# Shaping a minibinder against a restriction enzyme domain protein

Our target is a type I restriction enzyme R protein N-terminal domain-containing protein, or possibly one domain of it. The site spans strands, a stretch of helix and neighbouring loops.

Target sequence: MQTLNFPTYEFRFKNNENKRYIFDMIRKKFVVLTPEEWVRQHVVHFLLQDRKYPQSLMSVERRIQVNHLTKRYDIVIYRPDGSIFLVVECKAPQVAITQEVFDQIARYNLTLKSENLMVTNGLQHIFYQIDYHRKAYIFLRELPYFYPQNENQKNMTNL

Starting 87-residue minibinder: MARVYPALASYEGRLFPANIEVEEDPETGKYSVKVLAAWPQVSDVKSPDLKARVKSFSVDPERRRLTVELELERDGKPFIVRFRLKI

The two are predicted to dock like this:
Amino acid sequence: MQTLNFPTYEFRFKNNENKRYIFDMIRKKFVVLTPEEWVRQHVVHFLLQDRKYPQSLMSVERRIQVNHLTKRYDIVIYRPDGSIFLVVECKAPQVAITQEVFDQIARYNLTLKSENLMVTNGLQHIFYQIDYHRKAYIFLRELPYFYPQNENQKNMTNL
Amino acid sequence: MARVYPALASYEGRLFPANIEVEEDPETGKYSVKVLAAWPQVSDVKSPDLKARVKSFSVDPERRRLTVELELERDGKPFIVRFRLKI
Repeated sequence: MQTLNFPTYEFRFKNNENKRYIFDMIRKKFVVLTPEEWVRQHVVHFLLQDRKYPQSLMSVERRIQVNHLTKRYDIVIYRPDGSIFLVVECKAPQVAITQEVFDQIARYNLTLKSENLMVTNGLQHIFYQIDYHRKAYIFLRELPYFYPQNENQKNMTNL
Repeated sequence: MARVYPALASYEGRLFPANIEVEEDPETGKYSVKVLAAWPQVSDVKSPDLKARVKSFSVDPERRRLTVELELERDGKPFIVRFRLKI
């Protein structure tokens, strides 16, 4: 298995019928271990452990109907009101994230209104937001925390 | 009318995201290009914001392409990263 540009996490594996499987703690089942699945499972653990995202609000490989088309999204994080906080697109590590690749992914996600977006191949990570009014994207230097931290959410009324 | 473009470039095997603002003067057709931010992508930690300025740019109006050379600074040492994006 390729080393990714993420922290080390503990994973559960099993072998069955000459295939290797990895446990998905969101879908609560073993899935076939592919290079892309390896990336996806690292993102799941990153979001849960390093960003403290709520597990109950995370879905993996969920199909969502947008207009008259059904689209599959790798990882979706909801807010409790059902709006989308984060969408993640995972690629295999062999897929370089170039300007052209990013532009294609961004167009795919444009119709799904999400506060934050992430694209990763496990070695390169891009965090971004969409200004849906201006139909413009902006890169972020880091992925936001799901809950504002006390130090980061100091009361602005104290000006 | 100014518009912000997210742009990606590679330099010495590292990905550099940047937010580049482009404006075309409707009277003269002249472009102005500003860098709002640029950084080396690092793993899951907050990337350092580098000092950056636009060294040069060129527009190919037929292909609607912008090439921007950003001068970045790391530890007091300047280096150039070239971005190509569609406008």

Every structure and binding outcome here is computed, not measured. Each design modifies the incumbent, the best binder so far, and its swaps carry forward only if it takes over. Swapped residues are the binder's; the residues they touch are the target's.

## Design 1

Binder Asp44 rests against Pro7 and Phe46, Val45 grazes Arg141, and Ser10 has no steady partner. If p.Ser10Ile, p.Asp44Gly and p.Val45Ala were adopted, would they be worth keeping?

Not especially; predicted binding barely changes. All three newcomers make only glancing contacts, suggesting that Asp44's packing is dispensable.

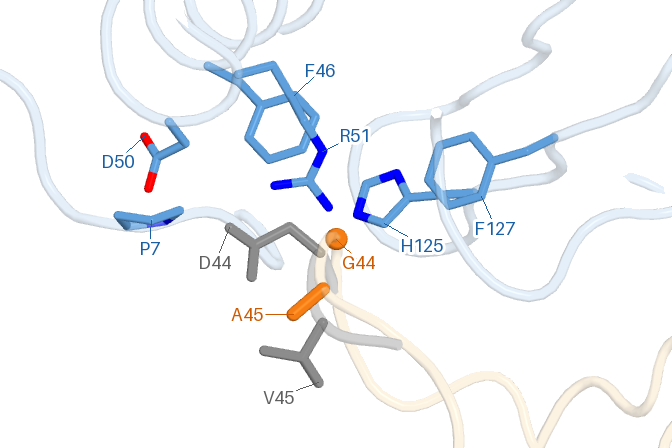
Swaps p.Asp44Gly and p.Val45Ala near target Pro7 and Phe46, with old side chains gray, new ones orange and target residues blue. Throughout, dashed lines are the polar contacts of just the one model drawn; some don't hold up in repeat predictions, and the text doesn't count them.

## Design 2

Binder Trp39 lies against Phe139, Leu140 and Arg141; Ala7 and Ala18 brush Phe139. Do you think p.Ala7Gly, p.Ala18Asp and p.Trp39His push affinity up or down?

Far down, the prediction says. His39 merely grazes Arg141, and the binder shifts. Losing the broad indole surface is a plausible cause, though the other swaps may contribute.

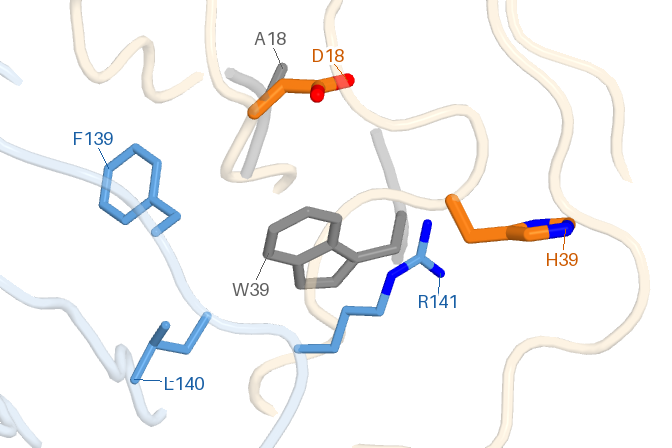
Swaps p.Trp39His and p.Ala18Asp beside target Phe139, Leu140 and Arg141.

## Design 3

Binder Pro17 meets Phe139 and Asp44 meets Pro7 and Phe46, while Val42 skims Asn5 and Val45 skims Arg141. Were the binder to carry p.Pro17Leu, p.Val42Leu, p.Asp44Gly and p.Val45Ala, how would it fare?

Likely better, and it becomes the incumbent. Leu17 keeps Phe139, and the swapped loop residues brush Leu159. Binder Ser43 gains a hydrogen bond to Asn5, and Asp49 a salt bridge to Arg141. Leucine may suit the second strand better than proline, but its effect is not isolated.

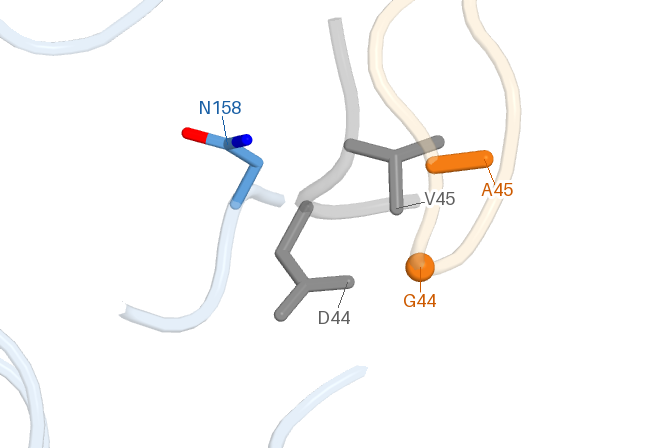
Swaps p.Asp44Gly and p.Val45Ala near target Asn158, with the old binder overlaid on the new pose.

## Design 4

On the binder's first strand, Leu8 nestles among Ile97, Thr98, Gln99, Phe102 and Phe139, its backbone hydrogen-bonded to Gln99. Loop residues Gly44 and Pro48 touch only lightly. Is binding better after p.Leu8Pro, p.Gly44Lys and p.Pro48Ala, or not?

It is predicted to be far worse. Pro8 retains only Gln99 and Phe139 and loses the hydrogen bond. Proline's short reach and missing backbone NH probably both matter.

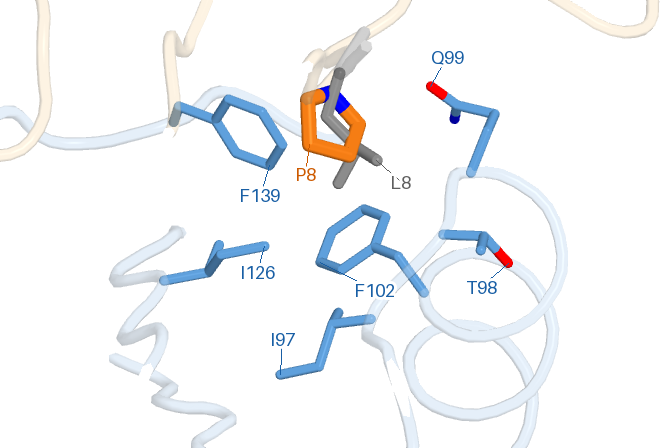
Swap p.Leu8Pro among target Gln99, Phe102 and Phe139.

## Design 5

Binder Tyr5 grazes Tyr137, Leu15 covers Gln124 and Ile126, Lys46 pairs with Glu142, and Ser47's backbone bonds to Arg141. If p.Tyr5Leu, p.Leu15Thr, p.Lys46His and p.Ser47Gln were the only differences, would binding remain the same?

Yes, roughly, as modelled, so the incumbent stays. Thr15 hydrogen-bonds to Gln124, perhaps offsetting the loop's lost salt bridge and hydrogen bond.

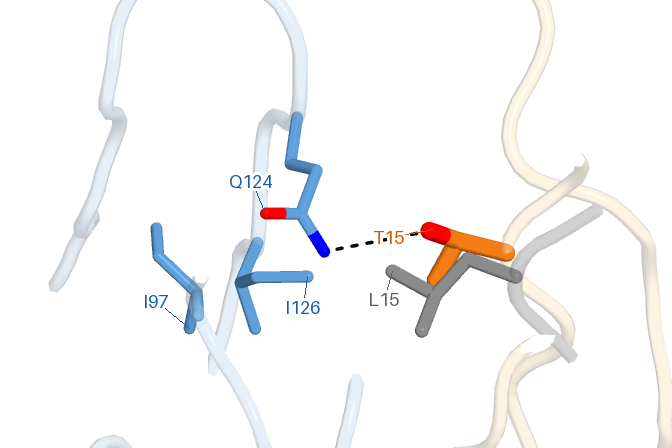
Swap p.Leu15Thr beside target Gln124 and Ile126.

## Design 6

Binder Leu8 sits by Phe102 and Leu17 on Phe139, while Ala18 and Gly44 make light contacts. Would p.Leu8Pro, p.Leu17Phe, p.Ala18Met and p.Gly44Gln be worth keeping?

No, predicted binding declines steeply. No reliable bound arrangement emerges, so there are no contacts to interpret, although Pro8 is again a suspect.

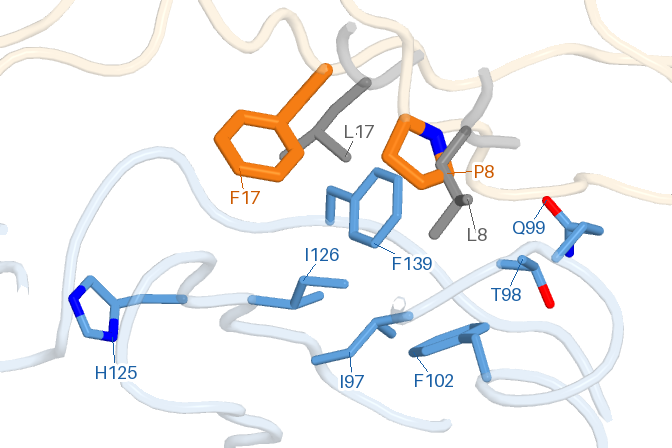
Swaps p.Leu8Pro and p.Leu17Phe with target Phe102, Ile126 and Phe139.

## Design 7

Binder Val4 skims Ala136 and Tyr137, Pro40 has no steady partner, Ser43 bonds to Asn5, and Asp49 pairs with Arg141. Which way would you say p.Val4Ile, p.Pro40Val, p.Ser43Pro and p.Asp49Ile move affinity?

Up, by prediction, giving a new incumbent. Ile49 leans on Arg141, the other newcomers touch little or nothing, and binder Gly44's backbone now bonds to Asn5. Arginine's long side chain offers a packing surface, which may serve as well as a salt bridge.

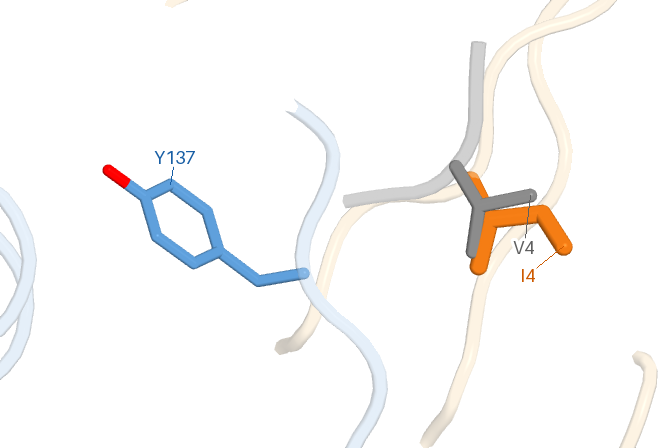
Swap p.Val4Ile beside target Tyr137.

## Design 8

Binder Leu15 contacts Gln124 and Leu17 contacts Phe139; Ala7 and Ser10 only skim the target. How would a binder with p.Ala7Ser, p.Ser10Tyr, p.Leu15Tyr and p.Leu17Ile fare against the incumbent?

Likely worse. Tyr15 and Ile17 keep those partners, but the binder shifts, its Pro6 leaving Phe102 and its Leu8 leaving Thr98. The added bulk may unseat the first strand.

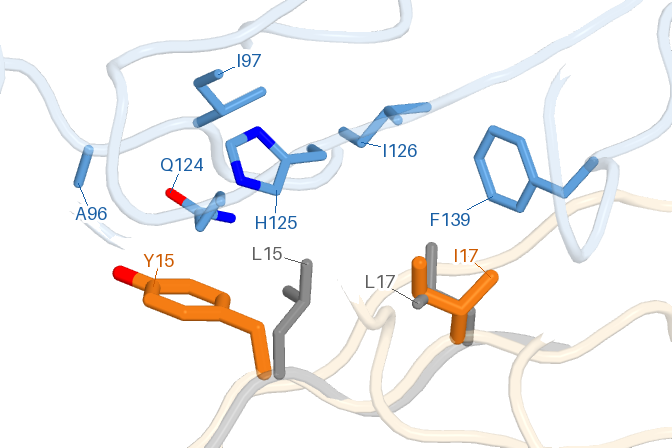
Swaps p.Leu15Tyr and p.Leu17Ile near target Gln124, Ile126 and Phe139.

## Design 9

Binder Arg3 bonds to Lys135's backbone, Leu8 lies among Thr98, Gln99, Phe102 and Phe139, and Ser10 and Ala45 hardly touch. Is binding better after p.Arg3Pro, p.Leu8Tyr, p.Ser10Asp and p.Ala45Ser?

No, it is computed to be much worse. Tyr8 keeps leucine's neighbours, but Pro3 loses contact, the pose moves, and binder Pro6 loses its backbone bond to Gln99. Tyrosine may fit only by displacing the strand.

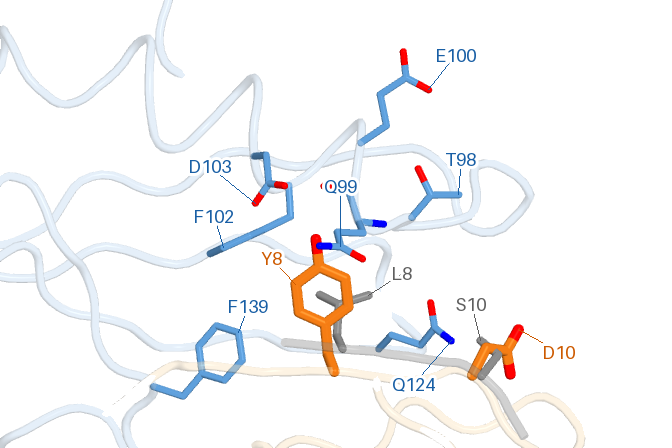
Swaps p.Leu8Tyr and p.Ser10Asp near target Gln99, Phe102 and Gln124.

## Design 10

Binder Leu8 and Leu17 share Phe139; Arg14 and Glu69 lack steady partners. With only p.Leu8Ile, p.Arg14Lys, p.Leu17Gly and p.Glu69Asn, would binding stay the same?

No, it is expected to fall sharply, and the binder cannot be placed with confidence. Isoleucine branches closer to the backbone and glycine removes a side chain, so either might spoil the packing.

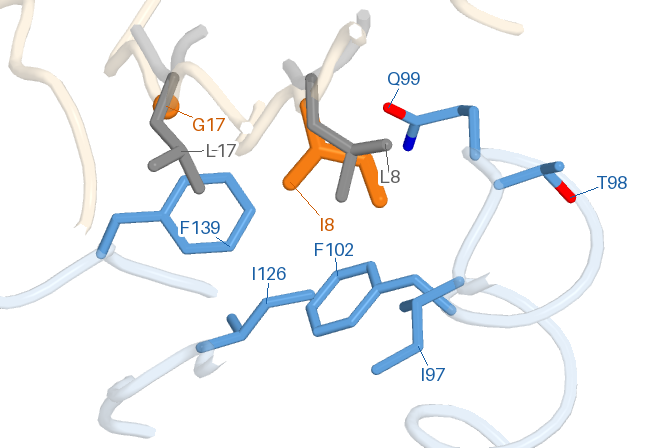
Swaps p.Leu8Ile and p.Leu17Gly with target Phe102, Ile126 and Phe139.

## Design 11

Binder Leu8 touches Phe102 and Phe139, Ser10 grazes Gln124, and Gly44 bonds to Asn5. If we adopted p.Leu8Asn, p.Ser10Leu and p.Gly44Leu, should we keep them?

No, predicted binding drops greatly, with no trustworthy pose. Asparagine is near leucine's size, but its polar amide presumably suits those aromatic neighbours poorly.

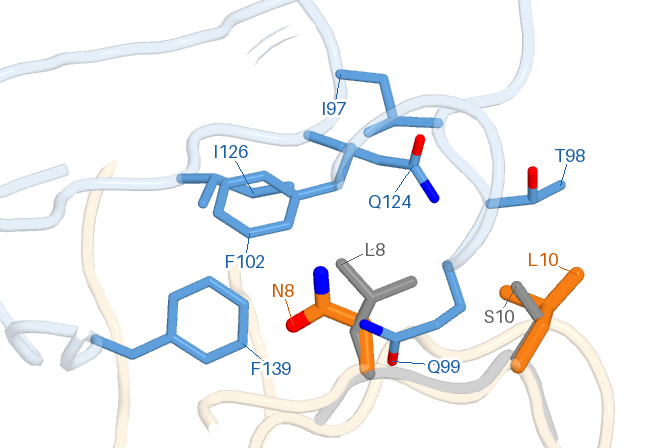
Swaps p.Leu8Asn and p.Ser10Leu, overlaid on the earlier pose, near target Phe102, Gln124 and Phe139.

## Design 12

Binder Pro6 lies against Phe102, Tyr137 and Phe139, Leu17 meets Phe139, and Ser47 bonds to Arg141. In your view, do p.Pro6Ile, p.Leu17Met and p.Ser47Trp raise or lower affinity?

They lower it greatly in the model. Ile6 adds Tyr128, Met17 adds Ile126, and Trp47 reaches His125 and Phe139. Yet binder Leu8 loses its packing against Thr98, Gln99 and Phe139, which may outweigh those gains.

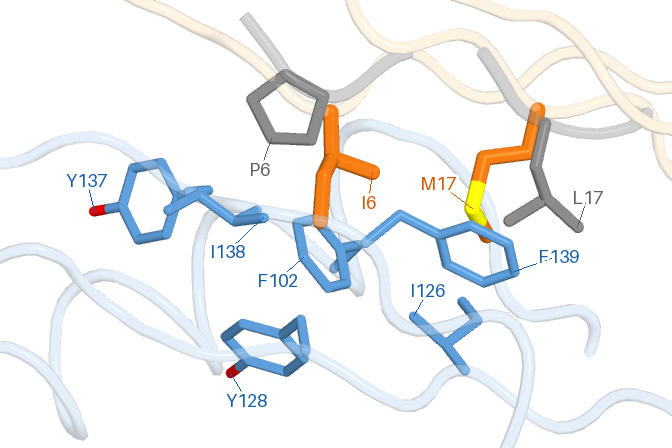
Swaps p.Pro6Ile and p.Leu17Met among target Ile126, Tyr128 and Phe139.

## Design 13

Binder Arg3 bonds to Lys135, Ala7 brushes Gln99 and Phe139, and Ser10 brushes Gln124. Were the binder to carry p.Arg3Met, p.Ala7Thr and p.Ser10Thr, how would it compare?

Likely worse. Thr7 gains a hydrogen bond to Gln99, but binder Pro6 loses its own, and Met3 forfeits the Lys135 bond. The new bond seemingly cannot repay these losses.

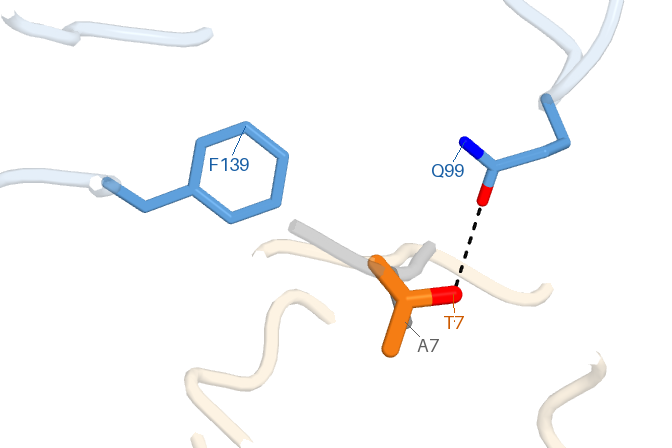
Swap p.Ala7Thr beside target Gln99 and Phe139.

## Design 14

Binder Leu8 bonds to Gln99 and shares Phe139 with Leu17; Leu15 meets Gln124, and Ala45 skims Leu159. Is binding better after p.Leu8Phe, p.Leu15Met, p.Leu17Val and p.Ala45Ile, or not?

The prediction is far worse. Phe8 reaches additional residues, Ile97 and Ile126, but both backbone bonds to Gln99 disappear. A larger ring may pry the strand out of position.

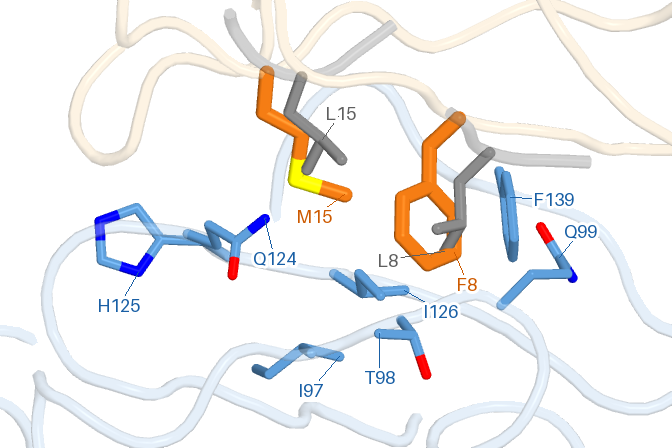
Swaps p.Leu8Phe and p.Leu15Met near target Ile97, Gln99 and Ile126.

## Design 15

Binder Leu8 and Leu17 press on Phe139 and Ile49 on Arg141, while Glu23 has no steady partner. Would p.Leu8Pro, p.Leu17Gly, p.Glu23Asp and p.Ile49Tyr leave binding unchanged?

No, computed binding decreases drastically, and no dependable complex emerges. Removing both leucines from Phe139 is a reasonable suspect.

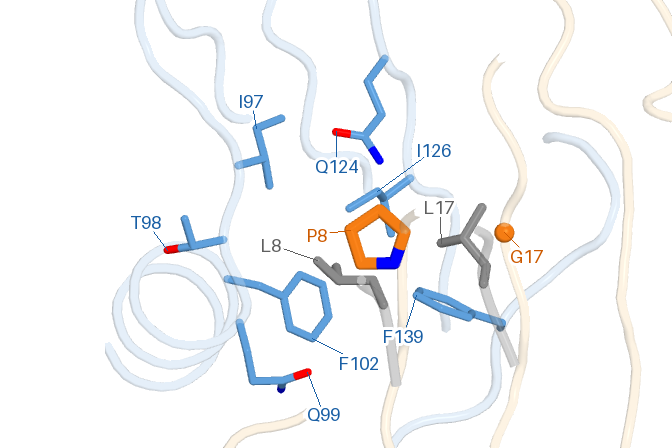
Swaps p.Leu8Pro and p.Leu17Gly with target Gln99, Phe102 and Phe139.

## Design 16

Binder Ile4 grazes Ala136 and Tyr137, Pro43 grazes Asn5, and Leu8 and Leu17 contact Phe139. Are p.Ile4Leu, p.Leu8Ala, p.Leu17Met and p.Pro43Ile worth adopting?

No, predicted binding declines. The pose shifts, and Leu4, Met17 and Ile43 all gain packing. Ala8 keeps the Gln99 bond but rests against Phe139 alone, suggesting that alanine underfills the space.

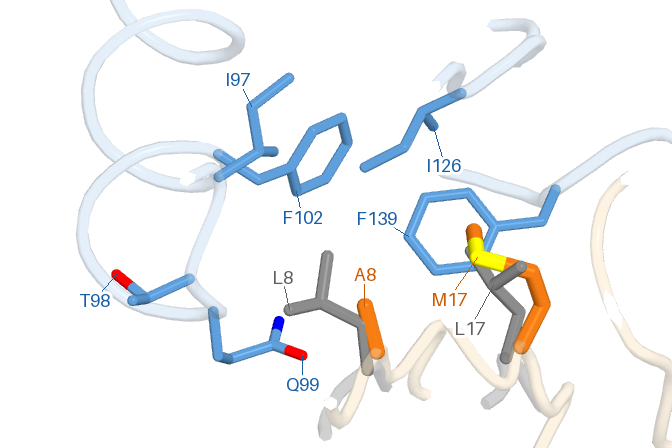
Swaps p.Leu8Ala and p.Leu17Met near target Gln99, Ile126 and Phe139.

## Design 17

Binder Ala2 brushes Arg134, Ser10 brushes Gln124, and Leu85, on the sixth strand, meets Gln99. Would you expect p.Ala2Lys, p.Ser10Ile and p.Leu85Phe to push affinity up or down?

Up, as modelled, and all three are kept. Phe85 still meets Gln99, Ile10 grazes Gln124, and Lys2 has no steady partner, so their contacts do not explain the gain. New backbone bonds from binder Leu42 and Ala45 to Asn5 may help.

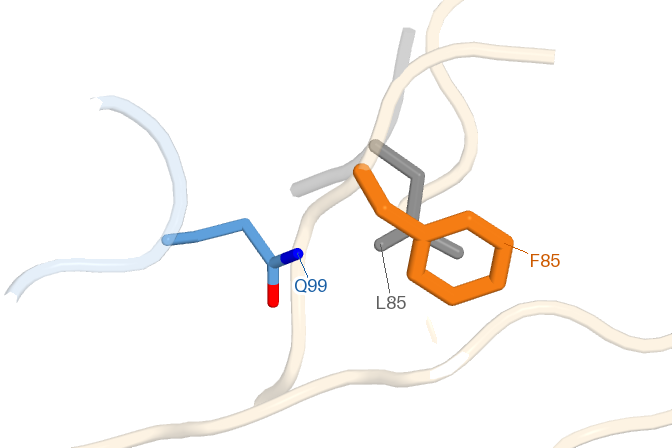
Swap p.Leu85Phe beside target Gln99.

## What this target wants

Design 17, which inherits the swaps of designs 3 and 7, is the overall best. It is predicted to bind far better than the start, with a confidently modelled interface.

Final sequence: MKRIYPALAIYEGRLFLANIEVEEDPETGKYSVKVLAAWVQLPGAKSPILKARVKSFSVDPERRRLTVELELERDGKPFIVRFRFKI

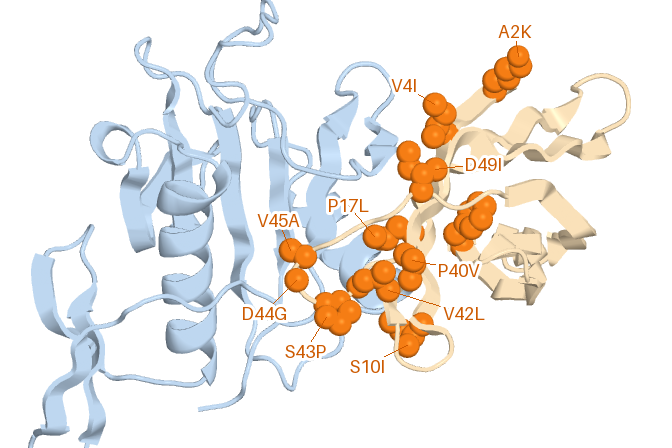
The final complex, with the target pale blue, the binder pale orange and side chains that differ from the start as orange spheres.

The predictions favor covering target Phe139 with the binder's nonpolar Pro6, Leu8, Leu17 and Trp39. They favor backbone hydrogen bonds from binder positions 6 and 8 to target Gln99, and from loop positions 42, 44 and 45 to target Asn5. The binder amides Asn19 and Gln41, never varied, bond to the backbones of target Phe139 and His125. Hydrophobic side chains at binder positions 49 and 85 appear to suit target Arg141 and Gln99.

The predictions disfavor every design that replaces Leu8, whether with something smaller, aromatic, polar or differently shaped, though other swaps always come along. They also argue against shrinking Trp39, putting glycine at position 17, or gaining contacts at the cost of the first strand's fit.